Q: What is the target, and what binds it in the starting design?

A: The target is an ABM domain-containing protein from Mesorhizobium, possibly just one domain of it, and the binder is a nanobody. All structures and binding effects described here come from computation, not measurement.

Q: I have both sequences, numbered sequentially rather than by an antibody scheme.

Target: MGYNLIRYGVKDASIADNRALVAKVFEALDQTKPQYVRYLVLELETGEFVHLVGQDKDSSALTGLDAFKAFSADHAERRSGPLSRSAAKIVGNYRMLTDADEVMPA

Starting nanobody: QVQLVESGGGLVQTGDSLRLSCAASGRTFSIYNMGWFRQAPGKERELVAAINRDGSFTYYADFAKGRFTISRDNAKNMLYLRMSSLKPEDTAVYYCAATDLIWLSSAAEDYEYWGQGTQVTVSS

Computed backbone of the complex, before any changes:
Amino acid sequence: MGYNLIRYGVKDASIADNRALVAKVFEALDQTKPQYVRYLVLELETGEFVHLVGQDKDSSALTGLDAFKAFSADHAERRSGPLSRSAAKIVGNYRMLTDADEVMPA
Amino acid sequence: QVQLVESGGGLVQTGDSLRLSCAASGRTFSIYNMGWFRQAPGKERELVAAINRDGSFTYYADFAKGRFTISRDNAKNMLYLRMSSLKPEDTAVYYCAATDLIWLSSAAEDYEYWGQGTQVTVSS
Repeated sequence: MGYNLIRYGVKDASIADNRALVAKVFEALDQTKPQYVRYLVLELETGEFVHLVGQDKDSSALTGLDAFKAFSADHAERRSGPLSRSAAKIVGNYRMLTDADEVMPA
Repeated sequence: QVQLVESGGGLVQTGDSLRLSCAASGRTFSIYNMGWFRQAPGKERELVAAINRDGSFTYYADFAKGRFTISRDNAKNMLYLRMSSLKPEDTAVYYCAATDLIWLSSAAEDYEYWGQGTQVTVSS
């Protein structure tokens, strides 16, 4: 299982659209339930979005979803600047996101 | 960590077809999402087409839809662009590019590795 952290800013006018597109991806994941995908998206107080993706390096189970293709299609037009990314390792985990009311739908 | 070399450019006439090739070496080609970009004189580099690492889905700029086909052969470490119904406005330097970003992107800034480019000139 490999992890990647991806962070980007979103133009103020595009934040609601970006959030809604992310919500559609999670709806598709709830329906398809891919076994080897771990995925978390945060919206920061700064208006930036952070994606933490865990998957096998050759997998298209997430990025091949129609909802994900819709999210990525005009992604660059919604960004307020370049994105940053890094491979990551999980060095600790304590009770991350076990409660449904901590997830904010679009 | 990957080196990219384009080939197959040249002078062709309006209506012709042309296939561009991009040979990759160094790192495992199959870990990269790939794109073809082009740059005409006085213009910014623009996406032509992108393809994910296993070749299962593609993205095309509007001007390329229906005329151009991106493909890859991971066993041979090759990326291709088949161009048909070529027009003078397709005249540009065409670049092969690679990224480890997990999704396909139309933004040149998201691609880390670039070839030297191959000139395509379409005469009227």

Where is the site?

A: It spans the target's strand residues I6, V53 and R85, helical residues from F68 to A76, and loops around K57 and R79. The nanobody's CDR3 lays L101, I102 and W103 against a largely hydrophobic patch, while its acidic residues pair with the target's R79 and R85. CDR2 meets the target's K57 loop and K69.

Q: What does the mutation S56→D do in CDR2?

A: The modelled interface improves. Serine only grazes the target's S60, whereas aspartate forms a salt bridge with target K69, a plausible source of the gain. The binder's R53, F57 and I102 also gain contacts with target S59, A73 and F68, respectively. This variant becomes the reference, the design to beat.

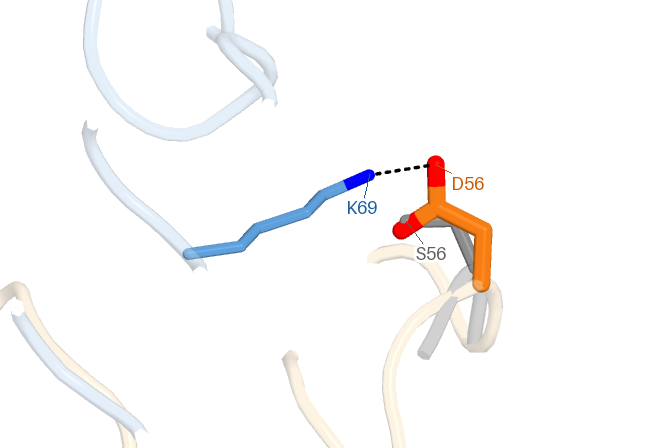
S56→D beside target K69, with the old binder laid onto the new pose: old side chain gray, new one orange, target residues blue. In every panel, a dashed line is a polar contact in that particular model; some don't hold up in repeat predictions, and the text doesn't count them.

Q: And L101→I, in CDR3?

A: It is far inferior by the score. Leucine rests against the target's I6, L83 and R85, and isoleucine loses I6. The two are equally large, but isoleucine branches closer to the backbone, so shape probably matters here.

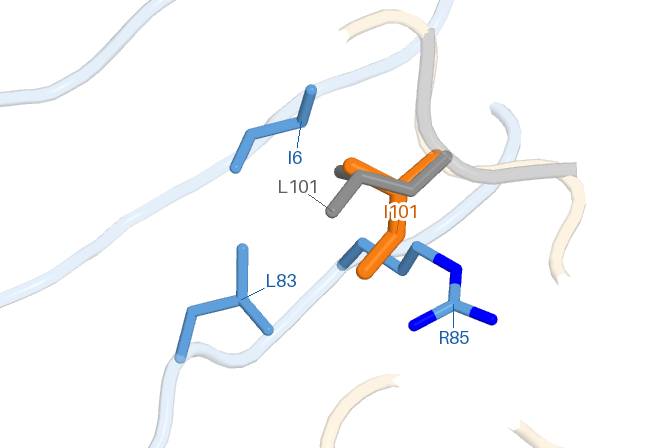
L101→I with target I6, L83 and R85.

Q: How does I31→L/D54→E/D100→E/E112→D fare?

A: It outperforms the reference in silico and replaces it. In CDR1, L31 settles against target K57 and D58, where isoleucine has no lasting contact. In CDR2, the longer E54 keeps a hydrogen bond to target S60, packs against it and adds a bond to T63. In CDR3, E100 gives up a salt bridge to target R85, while D112 retains one. No single mutation can take the credit.

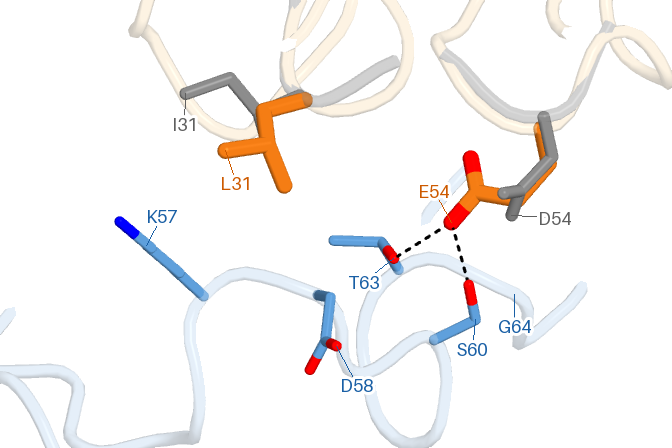
D54→E and I31→L with target K57, D58, S60, T63 and G64.

Q: What about D56→N?

A: It is expected to be a weaker binder. Asparagine is about the size of aspartate but neutral, and the salt bridge to target K69 becomes a hydrogen bond. That suggests the charge itself is useful.

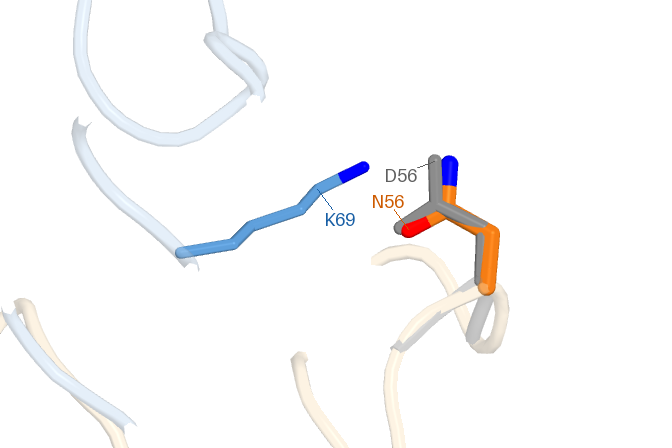
D56→N with target K69.

Q: What happens with F57→I, in CDR2?

A: The modelled interface deteriorates. Phenylalanine lies against both K69 and A73 on the target helix, but the smaller isoleucine reaches only K69. The binder's E54 also loses its hydrogen bond to target S60, and a new backbone bond from binder L104 to target S72 apparently does not compensate.

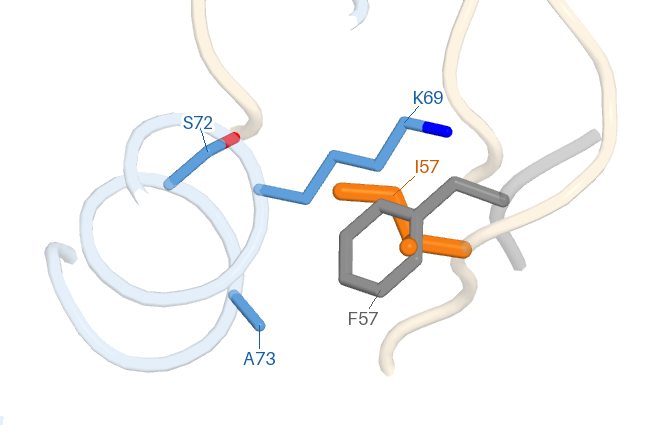
F57→I with target K69, S72 and A73.

Q: And E54→Y/F57→D/S105→N/A107→T?

A: That brings a large predicted loss. Y54 lies along target D58, S59 and S60 and bonds to the S59 backbone, but gives up glutamate's hydrogen bonds to S60 and T63. D57 touches target K69 without A73. In CDR3, N105 and T107 gain hydrogen bonds to the target's A73 backbone and R79. The CDR2 losses may outweigh these additions, though the effects cannot be separated.

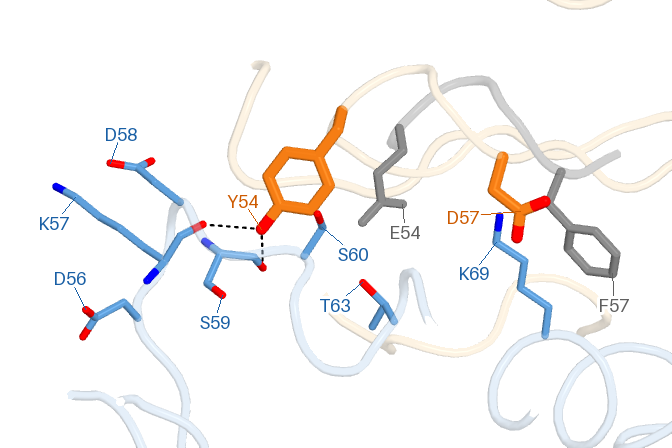
E54→Y and F57→D with target K57, D58, S59, S60, T63 and K69.

Q: How about D56→E/L101→P/S106→F/A107→S?

A: It underperforms badly in silico. No reliable pose emerges, so there are no new contacts to interpret. Proline could distort CDR3 and remove leucine's packing against target I6, L83 and R85, but the other mutations may contribute.

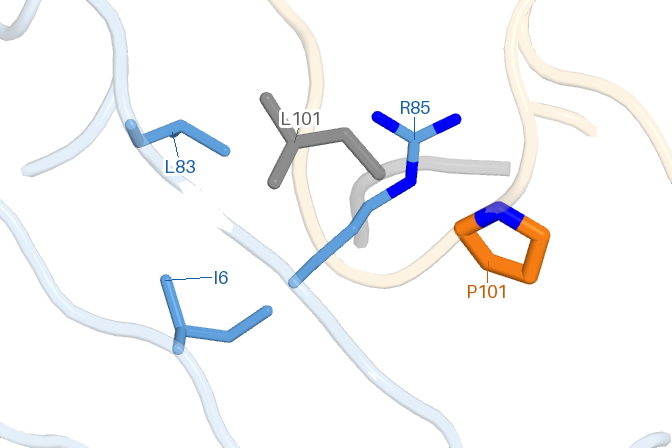
L101→P with target I6, L83 and R85.

Q: What does Y59→L do in CDR2?

A: It is superior by the score and becomes the reference. Tyrosine hardly meets target A73, whereas leucine packs against it. A compact nonpolar side chain seems to suit alanine's methyl group better.

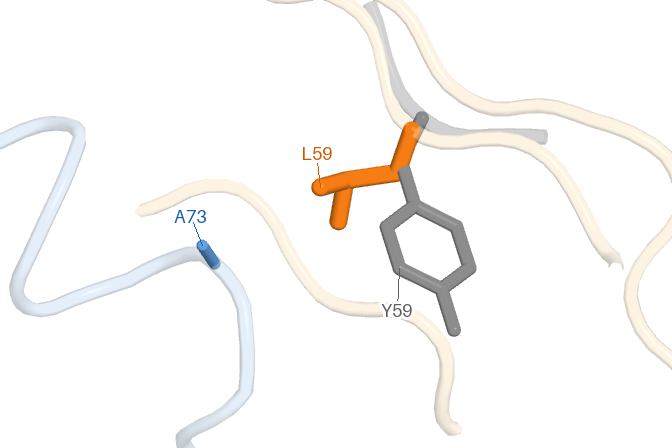
Y59→L with target A73.

Q: And F57→W?

A: This variant is expected to be a much weaker binder. Tryptophan keeps target K69 but loses A73, just as isoleucine does. Being aromatic is evidently not enough, and the larger ring may sit poorly against the helix.

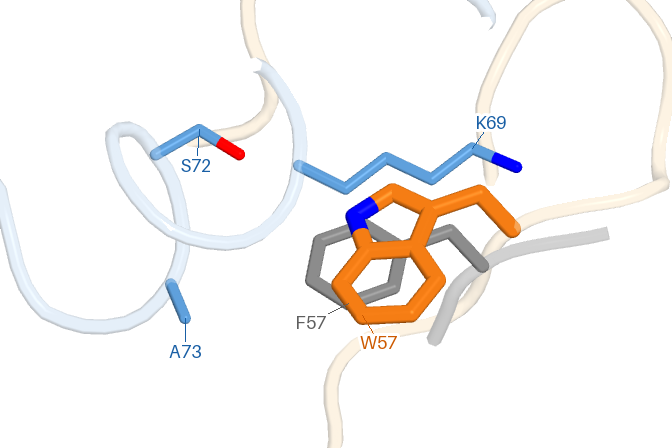
F57→W with target K69, S72 and A73.

Q: What follows from L101→Y?

A: A predicted loss. Tyrosine keeps leucine's contacts with target I6, L83 and R85 and adds H75, but the binder's W103 loses its hydrogen bond to H75. The ring may crowd its neighbor, so preserving the I6 contact alone does not secure this position.

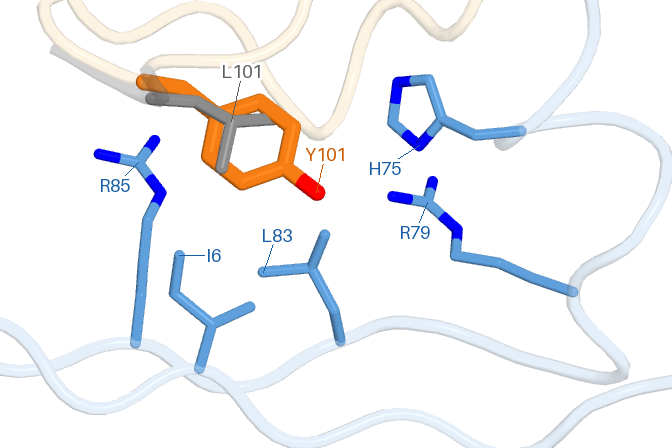
L101→Y with target I6, H75, R79, L83 and R85.

Q: How does R27→Y fare in CDR1?

A: It is about level by the score, so the reference stays. Arginine sits near the like charge of target K57, and tyrosine makes no persistent contact. Any repulsion there appears to cost little.

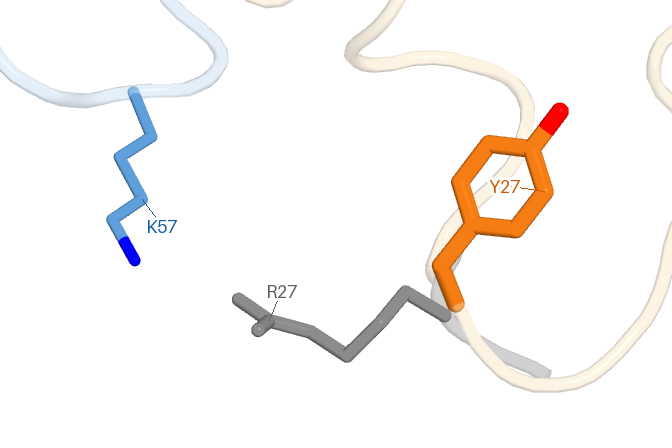
R27→Y with target K57.

Q: And L31→V?

A: Predicted binding is essentially unchanged. Leucine lies against target K57 and D58, while the shorter valine merely brushes K57. That packing seems to contribute little, and the reference keeps leucine.

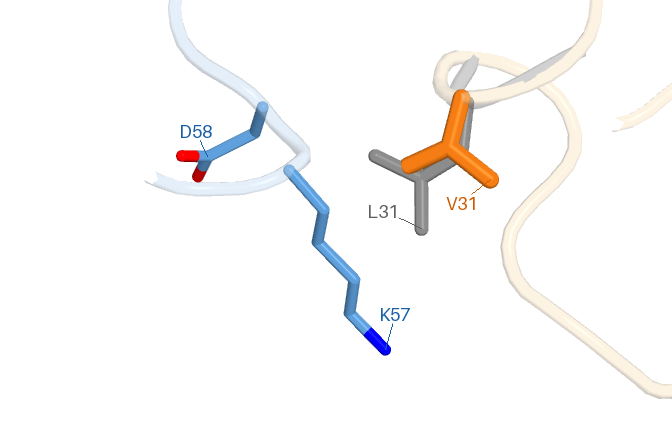
L31→V with target K57 and D58.

Q: What does F57→I do now that the reference carries L59?

A: The modelled interface deteriorates sharply. Isoleucine again holds target K69 without A73. The binder's E54 loses its hydrogen bonds to target S60 and T63, and binder L31 leaves target D58. Phenylalanine may therefore help seat the surrounding loops as well.

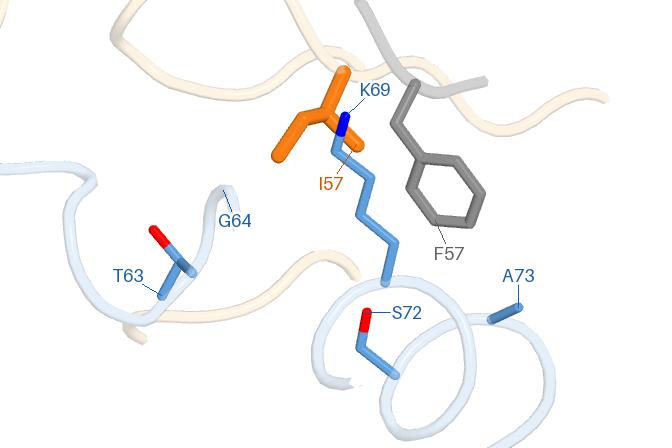
F57→I with target T63, G64, K69, S72 and A73.

Q: What about R27→N/R53→T/L59→M/T99→V?

A: It is inferior by the score. In CDR2, R53 hydrogen-bonds to the backbone of target K57 and S59, which the short threonine fails to reach, and E54's bonds to target S60 and T63 vanish too. M59 adds target S72 to its A73 contact. N27 has no stable partner, and V99, like threonine, only skims target R85. Losing the CDR2 hydrogen bonds is a plausible cause, but no variant isolates it.

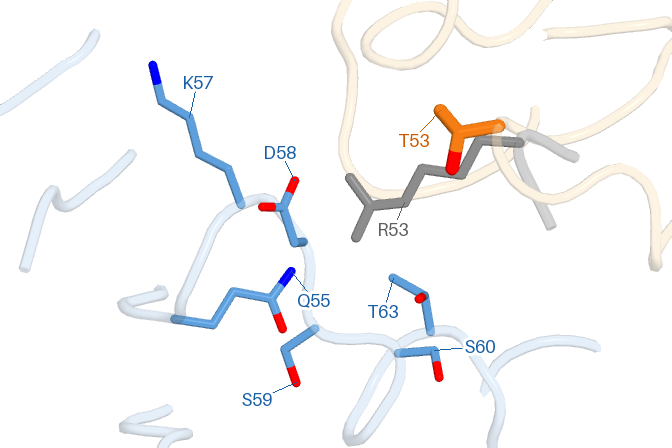
R53→T with target Q55, K57, D58, S59, S60 and T63.

Q: And F57→L/L104→M/S106→G/D110→E?

A: It underperforms in silico. L57 preserves the contacts with target K69 and A73, and E110 keeps aspartate's contacts with target R79, L83 and R85. Positions 104 and 106 hardly engage the target before or after. Elsewhere, binder E54 and D56 gain some packing, but L59 loses target A73 and E109 loses its salt bridge to target R79. Keeping a residue's own partners does not ensure that its neighbors keep theirs.

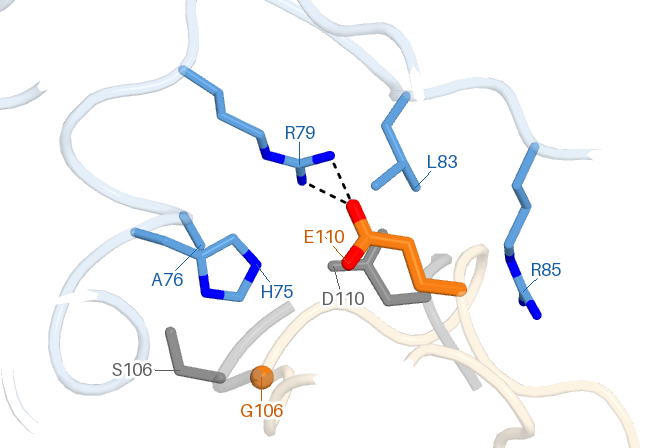
D110→E and S106→G with target H75, A76, R79, L83 and R85.

Q: What does L104→P do in CDR3?

A: It makes no clear difference in silico, and the reference stands. Both residues only graze target S72. The binder's W103 loses its packing on target Y8 and H51 and its hydrogen bond to H75, so the contacts do not explain the even result.

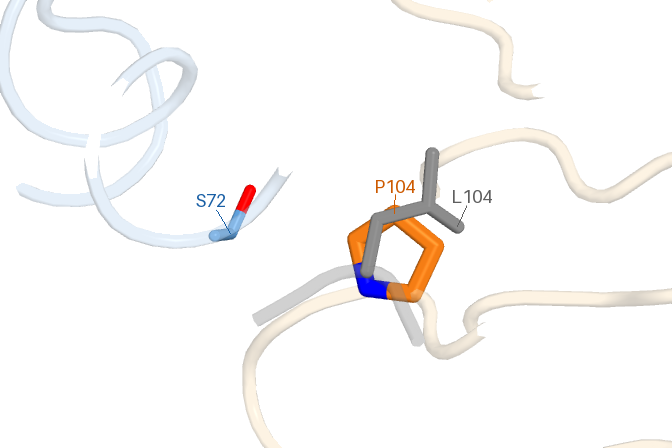
L104→P with target S72.

Q: How does L31→I/R53→E/F57→S/L101→N fare?

A: The predicted loss is large, and the variant has no dependable pose. It reverses the charge of a residue that bonds to the target backbone and puts polar side chains at the packing positions 57 and 101. Any of these could be responsible.

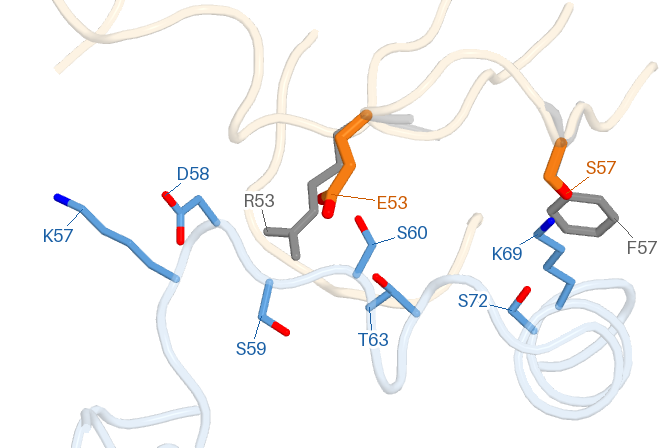
R53→E and F57→S, laid onto the earlier design's pose, with target K57, D58, S59, S60, T63, K69 and S72.

Q: And L31→Y?

A: It is expected to bind about as well as the reference, which stays. Tyrosine rests on target K57 and D58 just as leucine does. Together with valine, this suggests that the position tolerates a range of sizes.

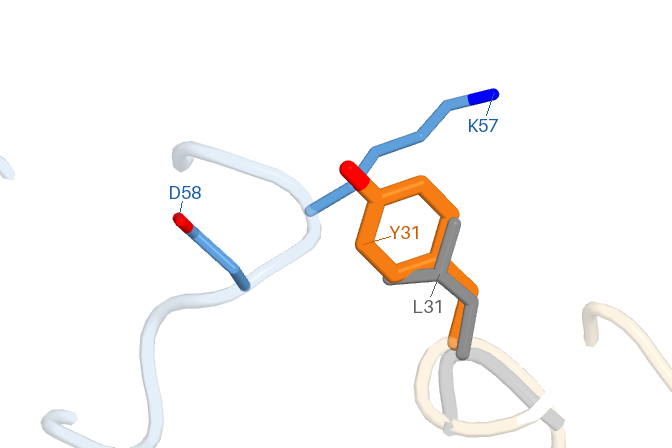
L31→Y with target K57 and D58.

Q: Which design is best overall?

A: The one carrying I31→L/D54→E/S56→D/Y59→L/D100→E/E112→D. It is far superior to the start by the score, and its interface is predicted with confidence.

Final nanobody: QVQLVESGGGLVQTGDSLRLSCAASGRTFSLYNMGWFRQAPGKERELVAAINREGDFTLYADFAKGRFTISRDNAKNMLYLRMSSLKPEDTAVYYCAATELIWLSSAAEDYDYWGQGTQVTVSS

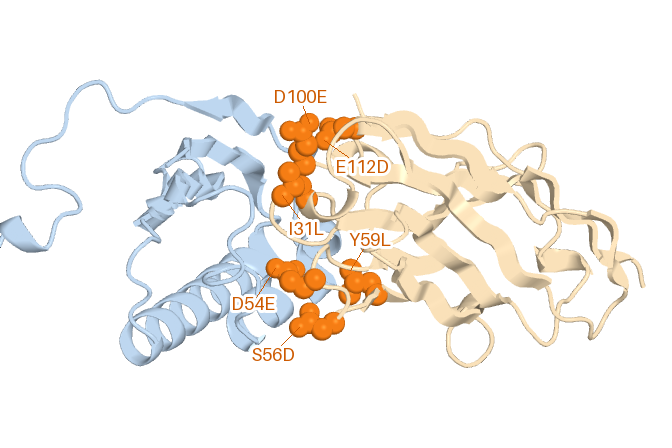
The final complex, with the target pale blue, the binder pale orange and side chains that differ from the start as orange spheres.

Q: What does this target want from a binder?

A: The predictions favor a hydrophobic CDR3 core bordered by acids. The binder's L101, I102 and W103 cover the patch around target I6, F68 and L83, with leucine preferred at 101. Its E109 and D110 pair with target R79, and D112 with R85. Positions 102, 103 and 109 are never mutated, so their roles rest on contacts alone.

In CDR2, the predictions favor aspartate at 56 for target K69, phenylalanine at 57 across K69 and A73, and leucine at 59 against A73. The binder's R53 and E54 hydrogen-bond to the target's K57 to T63 loop, though neither is tested alone. Binder positions 27, 31 and 104 appear tolerant.

The changes to avoid, by these predictions, are removing the charge at 56, putting isoleucine or tryptophan at 57, and putting isoleucine or tyrosine at 101. At 57 and 101, shape seems to count for more than bulk or hydrophobicity alone.